# Mutating a helical minibinder against a bacterial DUF86 protein

The target was a bacterial DUF86 domain-containing protein, possibly just one domain of it. Its site was a largely helical surface mixing hydrophobic and charged residues, which a 71-residue minibinder engaged through two helices.

Target sequence: MIDCDSVPAKVAIIQRCLDRIRSVTGMDPASLDDIDRHDIVVLNLQRAVQSAIDLCAHTFAAHGYEMPATPRDIFAALEQRGLFSTASARAMQKMCGFRTIAVRDNRNLSPDVLKAILVHHLFDLETLLYQ

Starting binder, the first baseline: SSEEDEEEEDFLEFMREIIRRLQRELMRLLRKQRRSGSAKVARQIRRTIRRLASVIANYRAFAAAHRRRMQ

Every structure and binding effect here was computed rather than measured.

## 1. Glutamate 7 to alanine

Binder Glu7, on helix 1, formed a salt bridge with target Arg99 and a hydrogen bond with Thr100. The prediction flagged alanine as a possible affinity gain, and this mutant became the baseline.

Ala7 still rested against Thr100, while binder Asp10, Phe11 and Glu17 gained contacts with target Gln93, Val113 and His121, respectively. The smaller side chain may have let the helix settle more snugly.

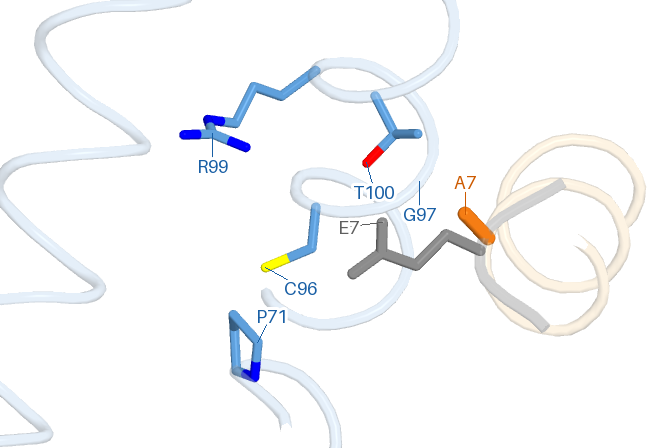
Glutamate 7 (gray) to alanine (orange), with target residues including Arg99 and Thr100 in blue. In every panel, a dashed line is a polar contact in that particular model; only those that persist from model to model count as bonds in the text.

## 2. Arginine 51 to methionine

On helix 2, binder Arg51 formed a salt bridge with target Asp112, but also lay against the like-charged Lys115. With methionine, the binder was predicted to bind far less tightly, and the baseline stood.

The mutant could not be placed reliably on the target, so loss of the charge pair was only a possible explanation.

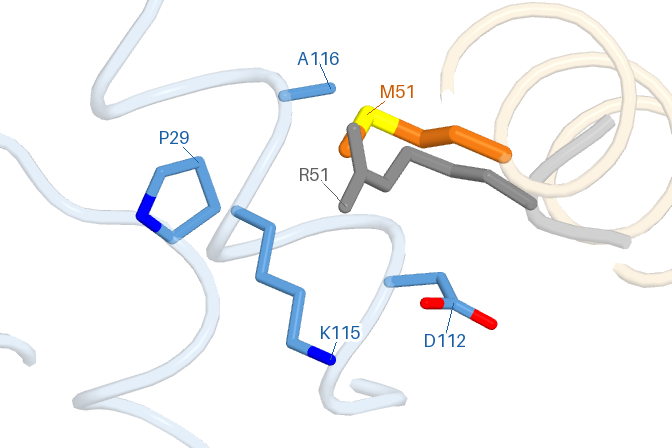
Arginine 51 to methionine, near target Asp112 and Lys115.

## 3. Glutamate 17 to glutamine

Binder Glu17 made a salt bridge with target Lys94 and leaned on His121. In predicted binding, glutamine was a step backward, and it was not kept.

Gln17 retained His121 and hydrogen-bonded to Lys94, but binder Phe11 and Ile18 lost contact with target Val113 and Ala116, respectively. On this baseline, the hydrogen bond apparently did not make up for the lost charge pair and packing.

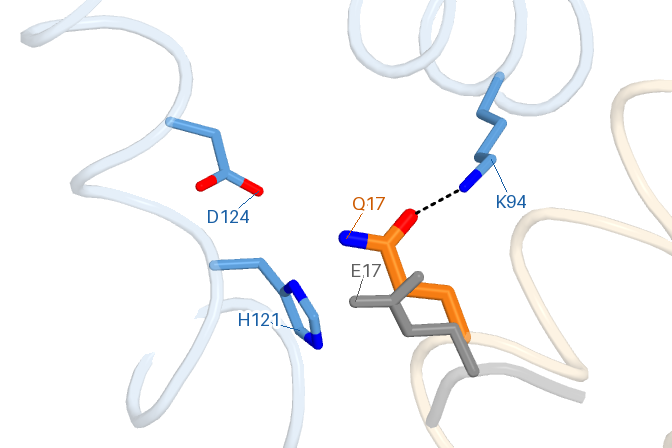
Glutamate 17 to glutamine, with target Lys94, His121 and Asp124.

## 4. Phenylalanine 14 to leucine

Binder Phe14 nestled among target Lys94, Met95, Phe98, Ile117 and His121. The leucine mutant was predicted to bind about as tightly, and the baseline kept phenylalanine.

Leu14 no longer reached Met95 or Phe98 but held the other contacts, suggesting that a smaller hydrophobic group sufficed.

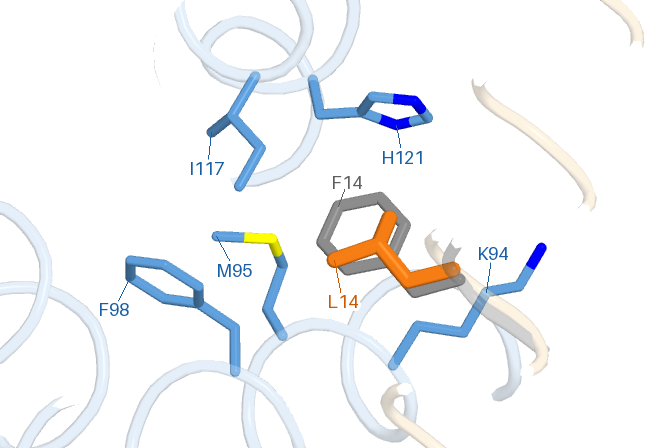
Phenylalanine 14 to leucine, among target Lys94, Met95, Phe98, Ile117 and His121.

## 5. Asparagine 58 to methionine

Binder Asn58 lay against a target loop at Leu109 and Ser110, hydrogen-bonding to the backbone of Asn108 and Ser110. Methionine was flagged for a large predicted loss of affinity and was discarded.

Met58 preserved the packing but not the hydrogen bonds, and binder Phe62 lost touch with target Asp105 and Asn108. An amide can both donate and accept hydrogen bonds, which probably held helix 2 in register with the loop.

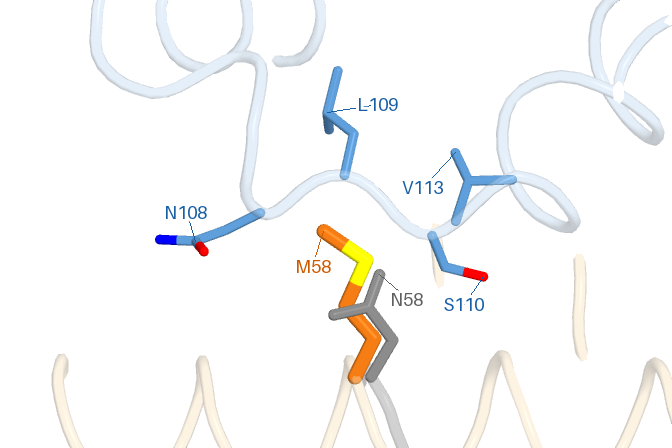
Asparagine 58 to methionine, beside target Asn108, Leu109 and Ser110.

## 6. Arginine 21 to glutamine

Binder Arg21 rested on target His120 and His121. With glutamine, the modelled binder appeared to bind more tightly, and the mutation joined Ala7 in the baseline.

Gln21 stayed against the histidines and added a hydrogen bond to His121. The shorter, neutral side chain seemed better placed to pair with that ring.

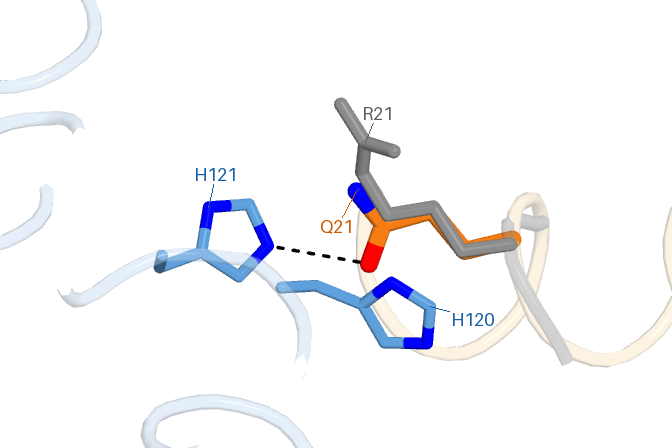
Arginine 21 to glutamine, with target His120 and His121.

## 7. Aspartate 10 to serine

Binder Asp10 formed a salt bridge with target Arg72 and touched Gln93. For computed binding, serine was a setback, so aspartate stayed.

Ser10 hydrogen-bonded to Arg72, while packing was lost between binder Phe14 and target Met95, and between binder Gln21 and target His121. A neutral hydroxyl was probably a poorer partner for arginine than a carboxylate.

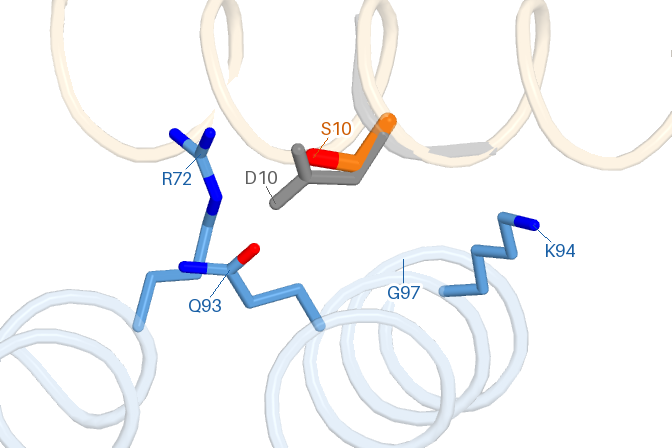
Aspartate 10 to serine, near target Arg72 and Gln93.

## 8. Glutamate 13 to leucine and glutamate 17 to lysine

In this baseline, binder Glu13 only grazed target Lys94, and binder Glu17 lay against target His121. The sequence carrying both mutations was predicted to bind much more loosely and was dropped.

Leu13 packed against Lys94, and Lys17 kept His121 while forming a salt bridge with target Asp124. Binder Glu8 lost its packing against target Arg104. Removing acids and adding a positive charge near Lys94 may have been unfavorable, though neither mutation could be blamed individually.

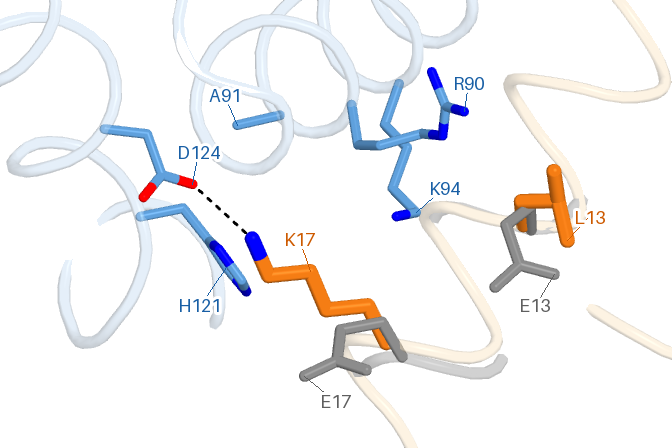
Glutamate 13 to leucine and glutamate 17 to lysine, with target Lys94, His121 and Asp124.

## 9. Glutamate 17 to glutamine and arginine 51 to methionine

Binder Glu17 touched target His121, and binder Arg51 held its salt bridge with target Asp112. The calculation flagged the pair of mutations as a possible affinity gain, and both entered the baseline.

Gln17 kept His121 and hydrogen-bonded to target Lys94, while Met51 lay against Asp112. Binder Glu13 gained packing with Lys94, and binder Gln21 lost its packing with His121.

Each mutation had fared worse alone, but that was before Gln21 arrived. By now Glu17 had no salt bridge with Lys94 to lose, which may have made glutamine less costly. The contacts did not explain the reversal for methionine, and neither mutation could take sole credit.

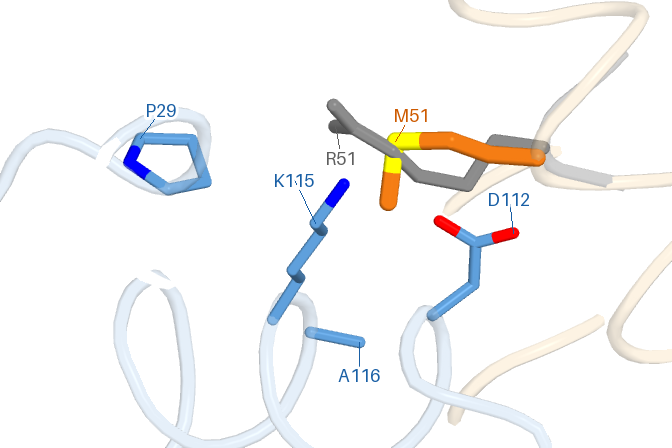
Arginine 51 to methionine, with target Asp112, Lys115 and Ala116.

## 10. Phenylalanine 14 to leucine

Binder Phe14 still contacted target Lys94, Met95, Phe98, Ile117 and His121. With leucine, the binder was expected to hold about as tightly, and the baseline was unchanged.

Leu14 again gave up Met95 and Phe98, reinforcing the inference that the aromatic ring was dispensable.

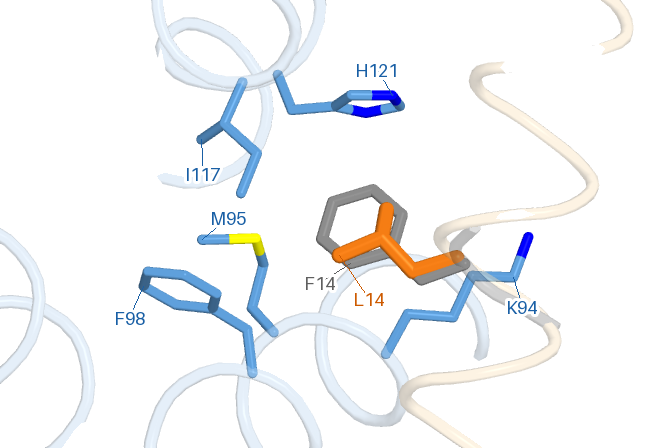
Phenylalanine 14 to leucine, beside target Lys94, Met95, Phe98, Ile117 and His121.

## 11. Isoleucine 49 to arginine

Binder Ile49, on helix 2, had no consistent contact with the target. In predicted binding, arginine was neither a gain nor a loss, and it was not adopted.

Arg49 found no lasting partner either, which probably explained why so different a side chain was tolerated.

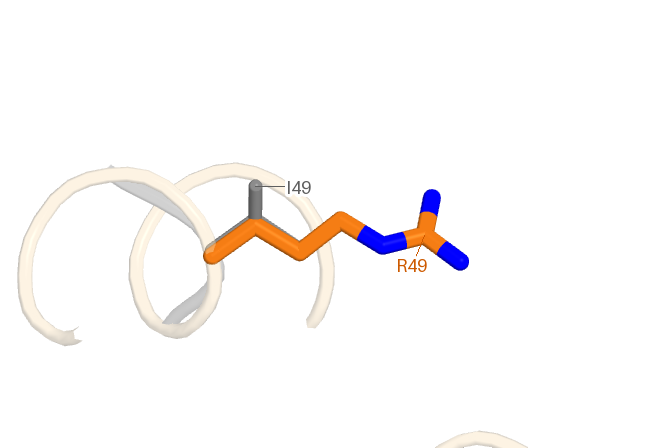
Isoleucine 49 to arginine, with no target residue near enough to show.

## 12. Arginine 50 to lysine

Binder Arg50 merely brushed target Asp112. The lysine mutant had essentially unchanged computed affinity, so arginine remained.

Lys50 was just as marginal a contact, and exchanging positive residues at the rim presumably disturbed little.

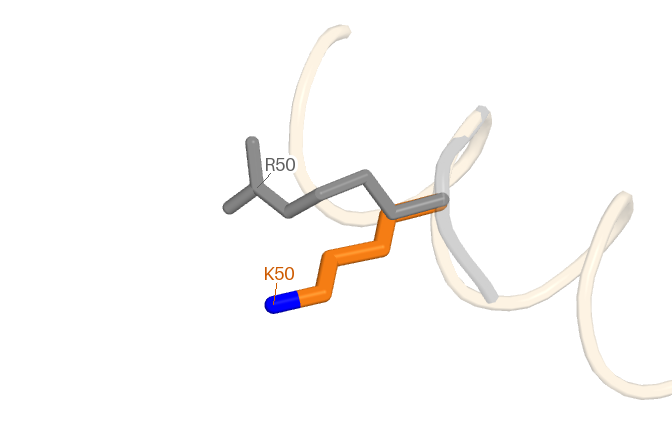
Arginine 50 to lysine, with no target residue within drawing range.

## 13. Valine 55 to tyrosine

Binder Val55 sat against target Asp112 and Val113. The prediction flagged tyrosine as a possible large loss of affinity, and valine stayed.

No dependable bound arrangement emerged. The ring may have been too bulky for valine's space, but there were no reliable contacts to confirm this.

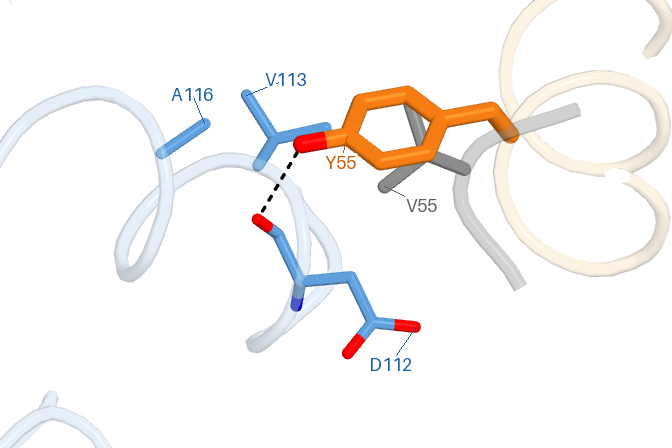
Valine 55 to tyrosine, near target Asp112, Val113 and Ala116.

## 14. Phenylalanine 11 to tryptophan

Binder Phe11 occupied a hydrophobic patch formed by target Gly97, Phe98, Ile101, Leu109 and Val113. With tryptophan, modelled binding was far weaker, and the mutant was set aside.

Trp11 reached target Ile117 but left Gly97. Binder Ser54 lost its hydrogen bond to target Ser110, as did binder Asn58 to the backbone of target Asn108. Binder Glu6 also left target Arg72, although binder Gln17 gained packing with target Lys94. The larger ring probably nudged helix 2 away from the loop.

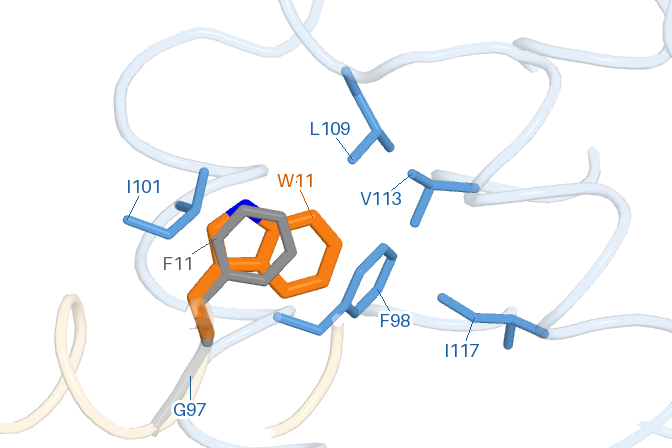
Phenylalanine 11 to tryptophan, among target Gly97, Phe98, Ile101, Leu109, Val113 and Ile117.

## 15. Aspartate 10 to alanine and glutamate 13 to methionine

Binder Asp10 paired with target Arg72 and touched Gln93, while binder Glu13 lay along target Lys94. In predicted binding, the double mutant was a step down from the baseline and was not retained.

Ala10 only skimmed target Gln93, Lys94 and Gly97, while Met13 stayed on Lys94. Binder Glu6 formed a salt bridge with Arg72 and escaped the like charge of target Asp73, apparently without compensating. Given the earlier serine result, losing Asp10 was the likelier cause, though this mutant did not isolate it.

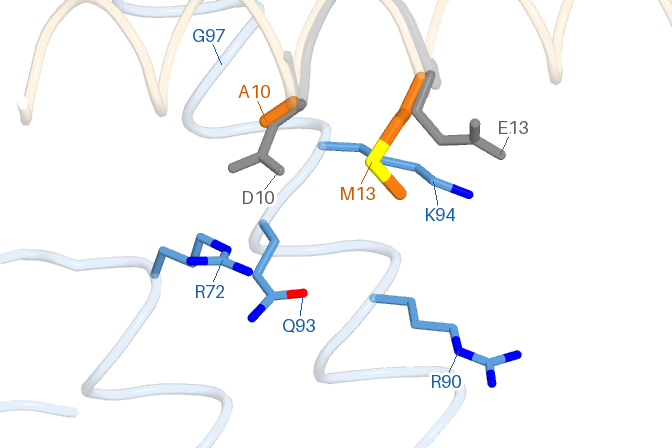
Aspartate 10 to alanine and glutamate 13 to methionine, near target Arg72, Gln93 and Lys94.

## 16. Glutamate 13 to aspartate

Binder Glu13 rested against target Lys94. The sequence with aspartate was predicted to bind with similar tightness, and the baseline kept glutamate.

Asp13 preserved both the charge and the contact, so the length of the acid seemed to matter little.

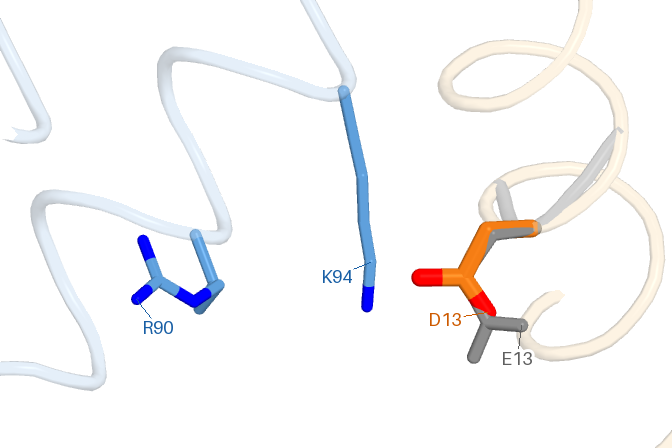
Glutamate 13 to aspartate, with target Arg90 and Lys94.

## The best design and what the target favored

The best design was mutant 9, carrying Ala7, Gln17, Gln21 and Met51. It was predicted to bind far better than the start, with a confidently modelled interface.

Final binder: SSEEDEAEEDFLEFMRQIIRQLQRELMRLLRKQRRSGSAKVARQIRRTIRMLASVIANYRAFAAAHRRRMQ

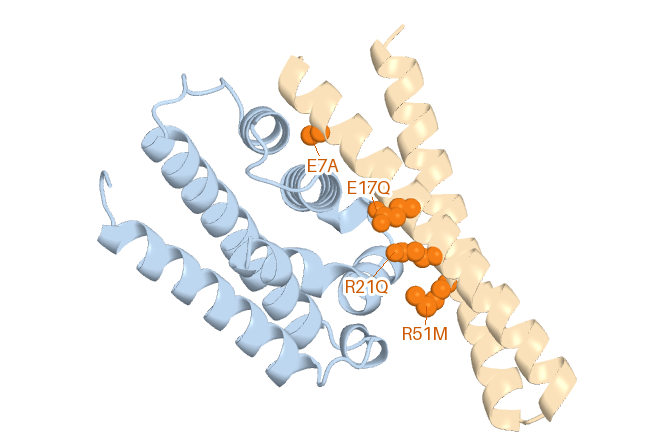
The whole final complex, with the target pale blue, the binder pale orange and side chains that differ from the start as orange spheres.

On binder helix 1, the predictions favored a hydrophobic center: phenylalanine rather than tryptophan at 11, against target Phe98, Ile101 and Leu109, and either phenylalanine or leucine at 14. Around it they favored a small residue at 7, an acid at 10 facing target Arg72, and glutamine at 21 for target His121. Either acid served at 13.

On helix 2, they favored an asparagine amide at 58 for the target's loop backbone and a compact valine at 55. Binder Ser54 and Phe62 also engaged that loop but were never varied, while positions 49 and 50 tolerated the mutations tried.

Binder Gln17 and Met51 were favored only as a pair, in a design already carrying Gln21. The predictions argued against extra bulk at 11 or 55, removing the acid at 10 or the amide at 58, and combining leucine at 13 with lysine at 17 beside target Lys94.